Biochemist: The target is an MDMPI C-terminal domain-containing protein from Streptomyces: MPESGHTWQKAFKGEPIEAAHVRLWTRGRVKHLDAPLIADELFVAVLGSGAEVIEMTLSTAGKRIRLTASGPEPLPLINSHGPGWMLVSGLADRVGLTTDECGLWAQLGTVR

The starting antibody Fv, numbered sequentially along each chain, is: VH: QVQLVQSGAEVKKPGASVKVSCKASGYTSTSYTIHWVRQAPGQGLEWMGRIAFKFGLTKYAPRLQDRVTMTRDTSTSTVYMELSSLRSEDTAVYYCARSFSGSMGYWGQGTTVTVSS VL: DVVMTQSPLSLPVTLGQPASISCKSSQSVQLRTGLNLLNWFQQRPGQSPRRLIYWASSRDSGVPDRFSGSGSGTDFTLKISRVEAEDVGVYYCMQGAHFPYTFGQGTRLEIK

Co-folded model of the target and the binder:
């Protein structure tokens, strides 16, 4: 069998208070200690683009965790230069833009 | 309580510019978006664009992108919409509004802009 | 641009009777999560617009429960279960899924 994995998706209002809900949603699904903070920072980075709805995706495959925050429009480059993005880049194994450039993703291992 | 208060009515000649302000109060966060929507007399609503307050990131309706500029002043919690090269068809009530999806739907009181000779 | 088509454009209603307004979009306004970025606004005579419904079916704070929204994809409906005198005004749908954001033409609700 290939390694089992799960995918969870949820839409959040593009509002600062939703960042706490994003952290809680993430903590309820994976045990990686950095995952809630990374999810929060991805959410906030997309929020800074003016997105009014932010779709969070959390997926697992074996020990790998991938978090994605997506908005409805391509992100401006400023979203990849803020202090929160620098923090994500330092904590995650890999980071990047989604193919449609409307989202940011981070990939990490299952233990921290 | 969240409030959006707009500047007063303007009368302009064709070819001039107008700059309308929208002051937000009752917020403690800078992570909000202000939209501008206009309504010509007897007509429906037209979305003009939006500005994300924190970094001043803008998105404009393509029909207006060559004439509209949105800015913000972080020290006063105020956003501005400037429309240049005014024409008679720009006569409208101009509204600022916070968020149209998934957020509180607060609207300013509107600013009447009249463009006439 | 996504065209939002409302019907009827004029809606005379007897007090206490139900009212129903249709909004159809030229493209789907549904996100990959299933969320529909369709809003309804009320504009009473001489007033600024007021949001009634967001995400197709969620009532804004302070909106009476006689207002309800339904629909998915391209077809949406606003219903008023019992029309009151204060409901007079123009009702607009708006999509927030595709740039630029667009409104329907409006439906004028009047008491017979």
């Amino acid at each position: 069998m290939p390694e089992s994995g799960h995918t969870w998706q949820k839409a959040f209002k593009g509002e600062p208070i939703e960042a706490a809900h994003v952290r809680l949603w993430t903590r309820g699904r994976v045990k990686h200690l950095d995952a809630p903070l990374i999810a929060d920072e991805l959410f906030v980075a997309v929020l800074g683009s003016g997105a009014e709805v932010i779709e969070m995706t959390l997926s697992t495959a074996g020990k790998r965790i991938r978090l994605t925050a997506s908005g409805p429009e391509p992100l401006p480059l400023i979203n990849s230069h803020g202090p929160g993005w620098m923090l994500v880049s330092g904590l995650a194994d890999r980071v990047g833009l989604t193919t449609d450039e409307c989202g940011l993703w981070a990939q990490l291992g299952t233990v921290r | 309580q969240v409030q959006l208060v707009q500047s007063g009515a303007e009368v302009k000649k064709p070819g001039a510019s107008v700059k309308v302000s929208c002051k937000a109060s009752g917020y403690t966060s800078t992570s909000y978006t202000i939209h501008w929507v206009r309504q010509a007399p007897g007509q429906g609503l037209e979305w003009m664009g939006r500005i994300a307050f924190k970094f001043g990131l803008t998105k404009y309706a393509p029909r207006l992108q060559d004439r509209v500029t949105m800015t913000r002043d972080t020290s006063t919690s105020t956003v501005y919409m400037e429309l240049s090269s005014l024409r008679s068809e720009d006569t409208a009530v101009y509204y600022c509004a916070r968020s149209f999806s998934g957020s509180m739907g607060y609207w300013g009181q509107g600013t009447t802009v009249t463009v006439s000779s | 641009d996504v065209v939002m088509t409302q019907s009827p454009l004029s809606l005379p209603v007897t007090l206490g009777q139900p009212a129903s307004i249709s909004c159809k979009s030229s493209q789907s306004v549904q996100l990959r999560t299933g969320l529909n970025l369709l809003n309804w606004f009320q504009q009473r005579p001489g007033q600024s617009p007021r949001r009634l419904i967001y995400w197709a079916s969620s009532r804004d704070s302070g909106v009476p429960d006689r207002f309800s929204g339904s629909g998915s994809g391209t077809d949406f409906t606003l219903k008023i279960s019992r029309v009151e005198a204060e409901d007079v005004g123009v009702y607009y749908c708006m999509q927030g899924a595709h740039f630029p954001y667009t409104f329907g033409q409006g439906t004028r609700l009047e008491i017979k």

What is the site like?

Structural biologist: It combines acidic target residues (Glu15, Glu52, Glu55, Glu73) with Lys13 and nonpolar ones such as Pro16, Leu47, Val53 and Ile78. All structures and outcomes here are computed, not measured.

Biochemist: In the first trial, is heavy-chain Ser103→Pro positive, negative or null for affinity?

Structural biologist: Positive, the prediction says, so it becomes the baseline. This CDR-H3 position trades a hydrogen bond to target Glu15 for packing against target Glu52, while the backbone of heavy-chain Ser101 picks up Glu15. Proline's ring may hold the loop in a useful shape.

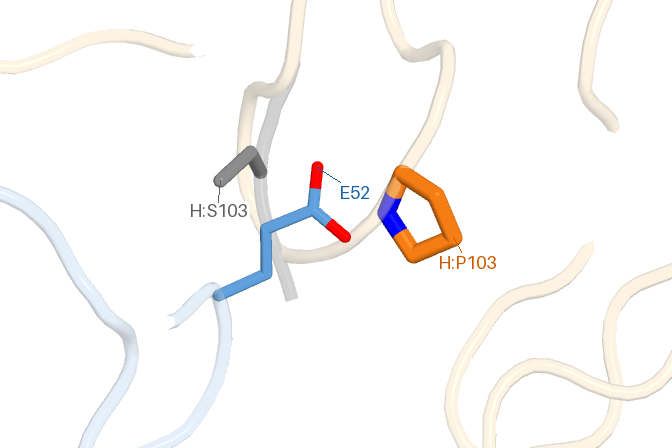
Heavy-chain Ser103→Pro by target Glu52, with the old binder laid onto the new pose, the old side chain gray, the new orange and target residues blue. Each close-up shows one of several predicted models, with close polar atoms joined by dashes; only those that persist from model to model count as bonds in the text.

Biochemist: Is light-chain Arg32→Ser better, worse or the same as the baseline?

Structural biologist: Worse, as modelled. The CDR-L1 arginine forms a salt bridge with target Glu55. Short, neutral serine only grazes target Gln9 and Glu55, and the pose shifts.

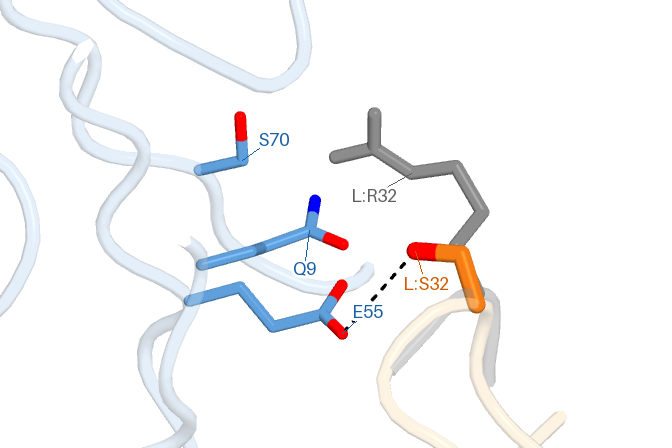
Light-chain Arg32→Ser with target Gln9, Glu55 and Ser70.

Biochemist: Is light-chain Arg32→Pro harmful or helpful?

Structural biologist: Very harmful, by prediction, and no reliable pose emerges. Proline cannot make that salt bridge either, and may also distort the loop's backbone.

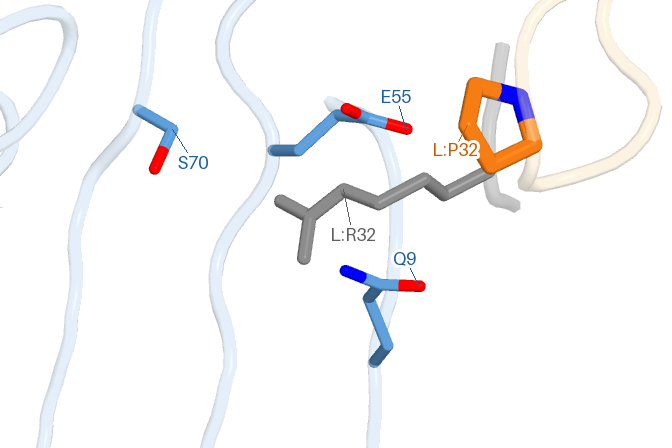
Light-chain Arg32→Pro with target Gln9, Glu55 and Ser70.

Biochemist: How does heavy-chain Pro103→Ala rate?

Structural biologist: Strongly negative for predicted affinity, with no trustworthy pose. Alanine has neither proline's ring to rest against target Glu52 nor the original serine's hydroxyl, which may explain the drop.

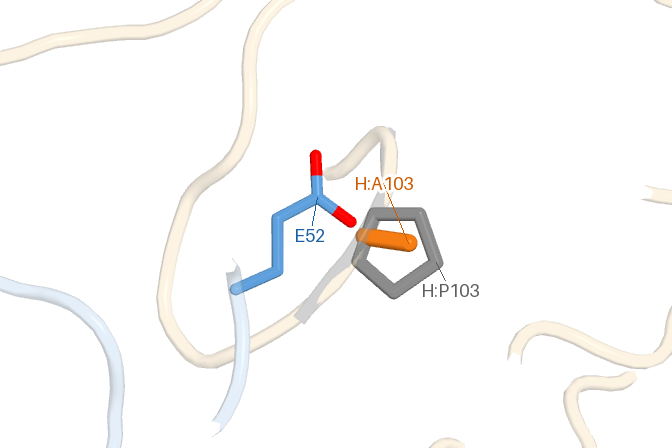
Heavy-chain Pro103→Ala with target Glu52.

Biochemist: Is light-chain Tyr101→Leu better, worse or the same?

Structural biologist: Far worse in the model, which cannot place the antibody with confidence. In the baseline, this CDR-L3 tyrosine hydrogen-bonds to target Glu52. Leucine's side chain has no donor, a plausible cause.

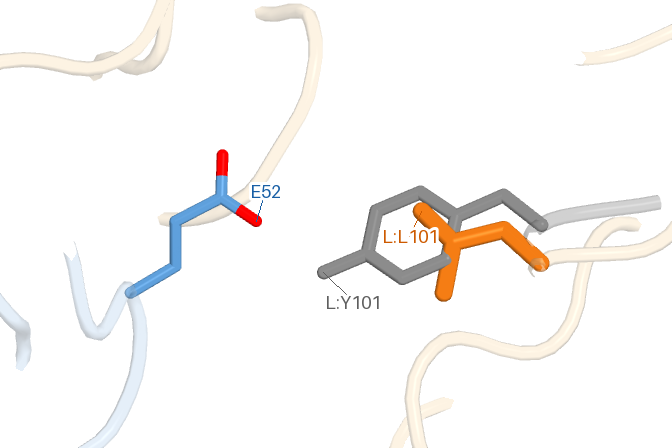
Light-chain Tyr101→Leu with target Glu52.

Biochemist: Does heavy-chain Thr33→Arg harm or help?

Structural biologist: It is predicted to help, and joins the baseline. The CDR-H1 threonine hydrogen-bonds to the backbone of target Gly50. Arginine instead forms salt bridges with target Glu15 and Glu52, bonds to the Gly14 backbone, and lies against Gly50, Ala51 and Glu52. Some CDR-H3 contacts go, but a long cation reaching two carboxylates seems to outweigh that.

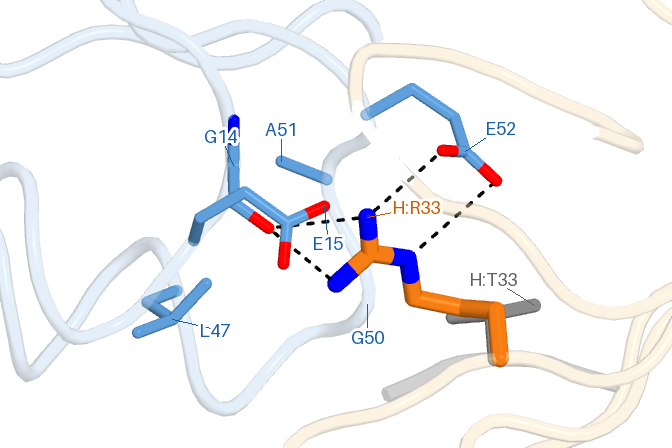
Heavy-chain Thr33→Arg with target Gly14, Glu15, Gly50, Ala51 and Glu52.

Biochemist: Rate heavy-chain Ala52→Tyr as positive, negative or null.

Structural biologist: Null is the expectation, so alanine stays. It hardly reaches target Ser49 and Gly50 from CDR-H2, whereas tyrosine bonds to the target's Leu47 backbone and covers Gly48 and Gly50. However, light-chain Tyr54 loses target Lys13, perhaps cancelling the gain.

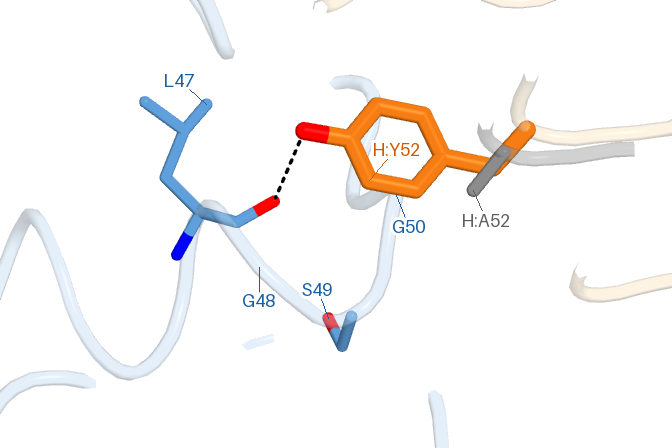
Heavy-chain Ala52→Tyr with target Leu47, Gly48, Ser49 and Gly50.

Biochemist: How does light-chain Thr33→Arg compare with the baseline?

Structural biologist: About the same, as computed, so it is not kept. Threonine sits against target Gln9, Lys10 and Glu55, bonding to Glu55 through both backbone and side chain. Arginine makes no lasting contact. Its neighbours may compensate: light-chain Leu31 gains target Pro72, and light-chain Arg32 reaches target Gly71 and Asp100.

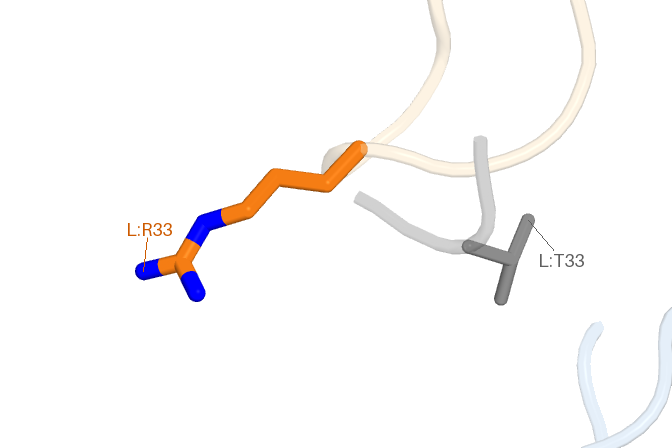
Light-chain Thr33→Arg, with the old binder laid onto the new pose and no target residue near enough to draw.

Biochemist: Is heavy-chain Lys59→Arg harmful or helpful?

Structural biologist: Neither, by prediction, and lysine remains. Both form a salt bridge from CDR-H2 to target Glu73, and arginine's extra packing there brings no evident benefit.

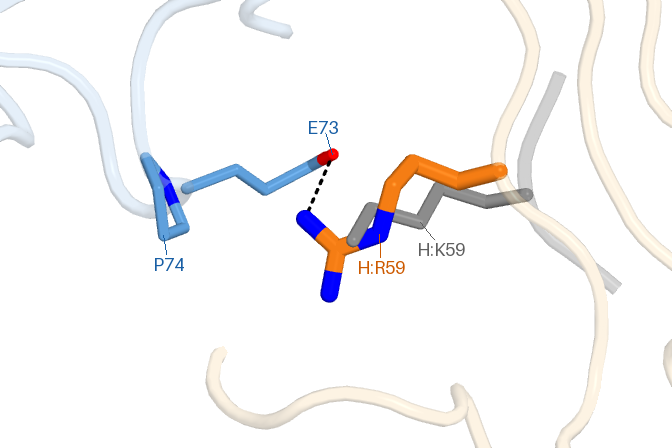
Heavy-chain Lys59→Arg with target Glu73 and Pro74.

Biochemist: Is heavy-chain Ser31→Tyr positive, negative or null?

Structural biologist: Positive in the model, and the mutation is carried forward. Serine in this CDR-H1 position touches only target Pro16, while tyrosine also reaches Val44, Leu47 and Gly48 on a target helix. Its broad ring probably buries more of that nonpolar patch.

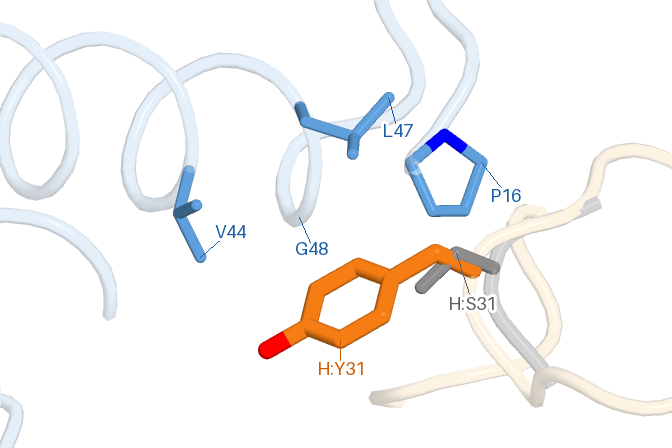
Heavy-chain Ser31→Tyr with target Pro16, Val44, Leu47 and Gly48.

Biochemist: Is heavy-chain Arg50→Thr better, worse or the same as that baseline?

Structural biologist: Worse, as predicted. This CDR-H2 arginine only brushes target Ser49 and Gly50, and threonine has no stable contact, so the effect may be indirect. Heavy-chain Arg33 switches from target Gly14 and Glu15 to Gly50 and Glu73, and heavy-chain Tyr31 loses target Val44.

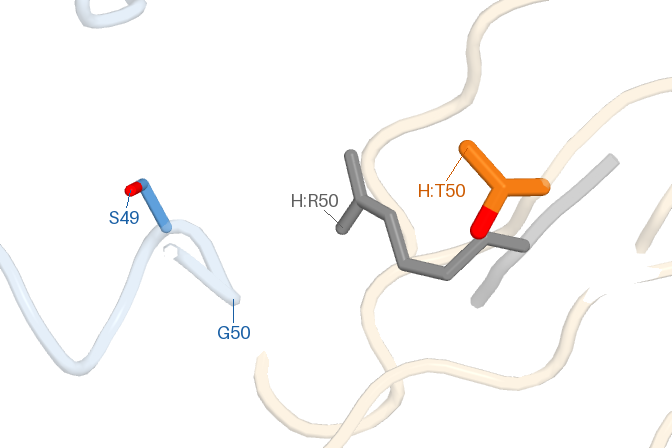
Heavy-chain Arg50→Thr with target Ser49 and Gly50.

Biochemist: Does light-chain Phe99→Leu harm or help?

Structural biologist: Neither, the model suggests, so phenylalanine stays. Both rest against target Glu73 from CDR-L3, so that contact does not appear to need an aromatic ring.

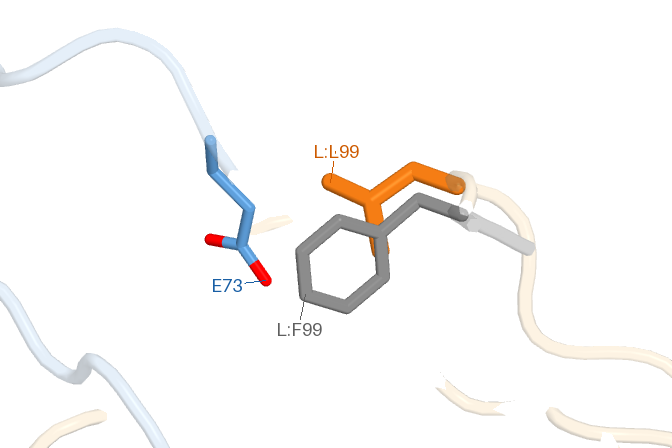
Light-chain Phe99→Leu with target Glu73.

Biochemist: How would you rate light-chain Thr33→Tyr?

Structural biologist: Strongly negative for computed affinity, without a dependable pose. Losing threonine's bonds to target Glu55 is unlikely to be the whole reason, since arginine loses them and is tolerated. Perhaps a stiff, bulky ring cannot move aside as a flexible chain can.

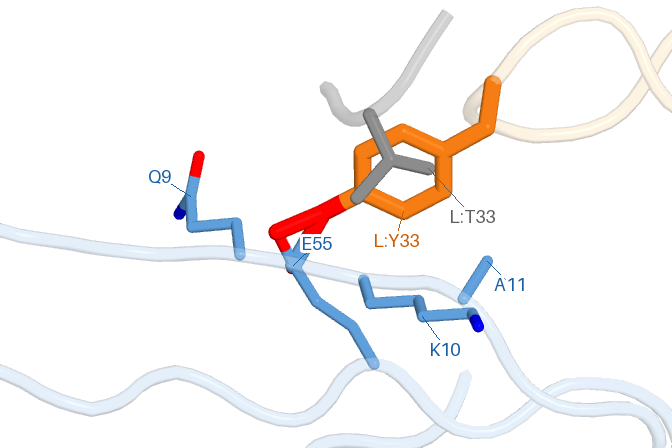
Light-chain Thr33→Tyr with target Gln9, Lys10, Ala11 and Glu55.

Biochemist: Is heavy-chain Leu57→Tyr better, worse or the same?

Structural biologist: Much the same in prediction, so leucine is retained. Both contact target Ser49 and Pro76 from CDR-H2. Tyrosine swaps target Ile78 for Asn79, and heavy-chain Phe55 loses Ile78 too, so the larger residue seems merely to redistribute the packing.

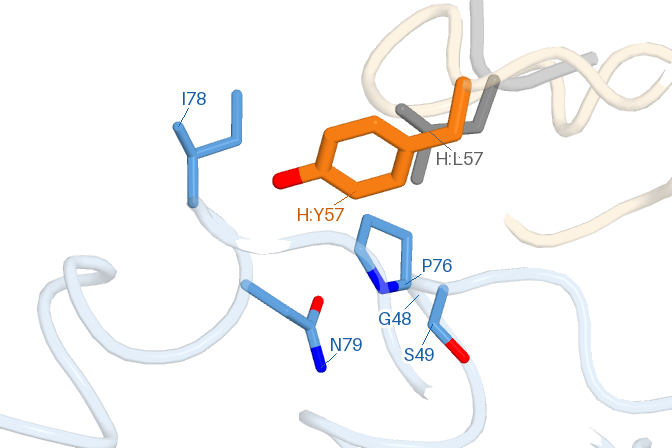
Heavy-chain Leu57→Tyr with target Ser49, Pro76, Ile78 and Asn79.

Biochemist: Is heavy-chain Phe100→Tyr harmful or helpful?

Structural biologist: Neither, as modelled, and the baseline stands. Either CDR-H3 ring just skims target Glu15, and the added hydroxyl finds no target partner.

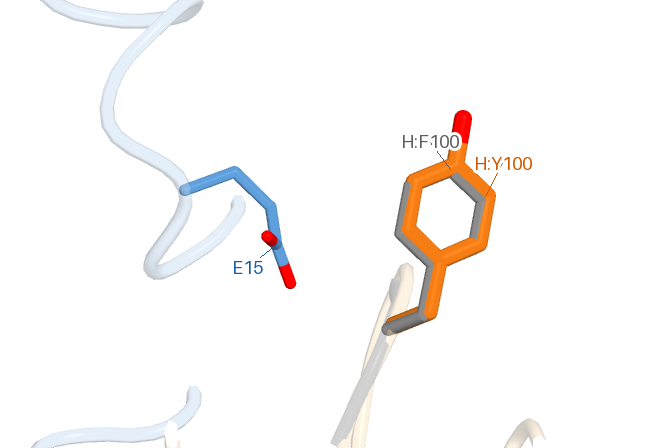
Heavy-chain Phe100→Tyr with target Glu15.

Biochemist: And heavy-chain Phe100→Asn: positive, negative or null?

Structural biologist: Null, by prediction, so phenylalanine remains. Small, polar asparagine has the same marginal contact with target Glu15, suggesting that this side chain contributes little.

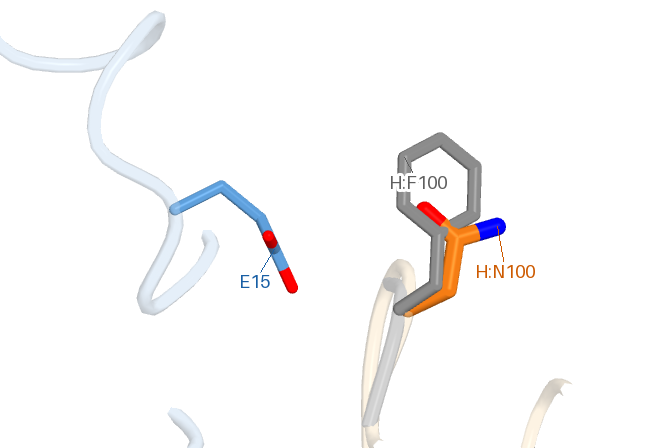
Heavy-chain Phe100→Asn with target Glu15.

Biochemist: Is light-chain Leu31→Arg better, worse or the same?

Structural biologist: About the same, as computed, and it is not adopted. The CDR-L1 leucine lies against target Val53 and Glu55. Arginine exchanges Val53 for target Pro72 and adds a salt bridge to Glu55, but light-chain Thr33 loses its backbone bond to that glutamate, possibly an even trade.

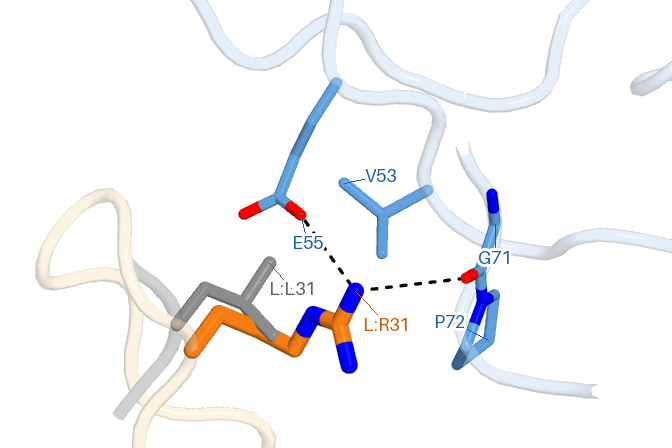
Light-chain Leu31→Arg with target Val53, Glu55, Gly71 and Pro72.

Biochemist: Which design ranks best overall?

Structural biologist: The one with heavy-chain Ser31→Tyr/Thr33→Arg/Ser103→Pro, which is predicted to be far better than the start and has a confidently modelled interface: VH: QVQLVQSGAEVKKPGASVKVSCKASGYTSTYYRIHWVRQAPGQGLEWMGRIAFKFGLTKYAPRLQDRVTMTRDTSTSTVYMELSSLRSEDTAVYYCARSFSGPMGYWGQGTTVTVSS VL: DVVMTQSPLSLPVTLGQPASISCKSSQSVQLRTGLNLLNWFQQRPGQSPRRLIYWASSRDSGVPDRFSGSGSGTDFTLKISRVEAEDVGVYYCMQGAHFPYTFGQGTRLEIK

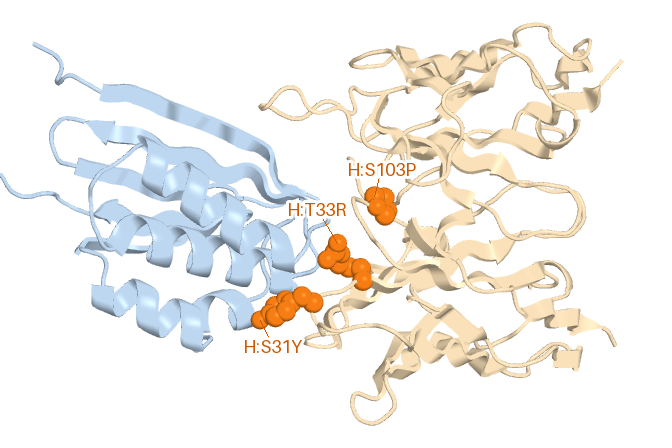
The whole final complex, with the target pale blue, the binder pale orange and side chains that differ from the start as orange spheres.

Biochemist: What does this target want from a binder?

Structural biologist: The predictions favor positive charge and hydrogen-bond donors facing its glutamates, with nonpolar packing alongside. On the heavy chain, that means Arg33 spanning target Glu15 and Glu52, Pro103 against Glu52, and a broad ring at position 31 over target Pro16, Val44 and Leu47. Heavy-chain His35 and Ser99 also bond to Glu52, though no trial tests them.

On the light chain, they favor keeping Thr33 at target Glu55, along with Arg32 and Tyr101. Those last two, like heavy-chain Arg50, are not among the final model's main contacts, yet replacing them lowers predicted binding.

They disfavor alanine at heavy-chain 103, threonine at heavy-chain 50, serine or proline at light-chain 32, tyrosine at light-chain 33 and leucine at light-chain 101. Heavy-chain 52, 57, 59 and 100 and light-chain 31 and 99 tolerate the mutations tried but gain nothing, and a new contact there often comes with the loss of another.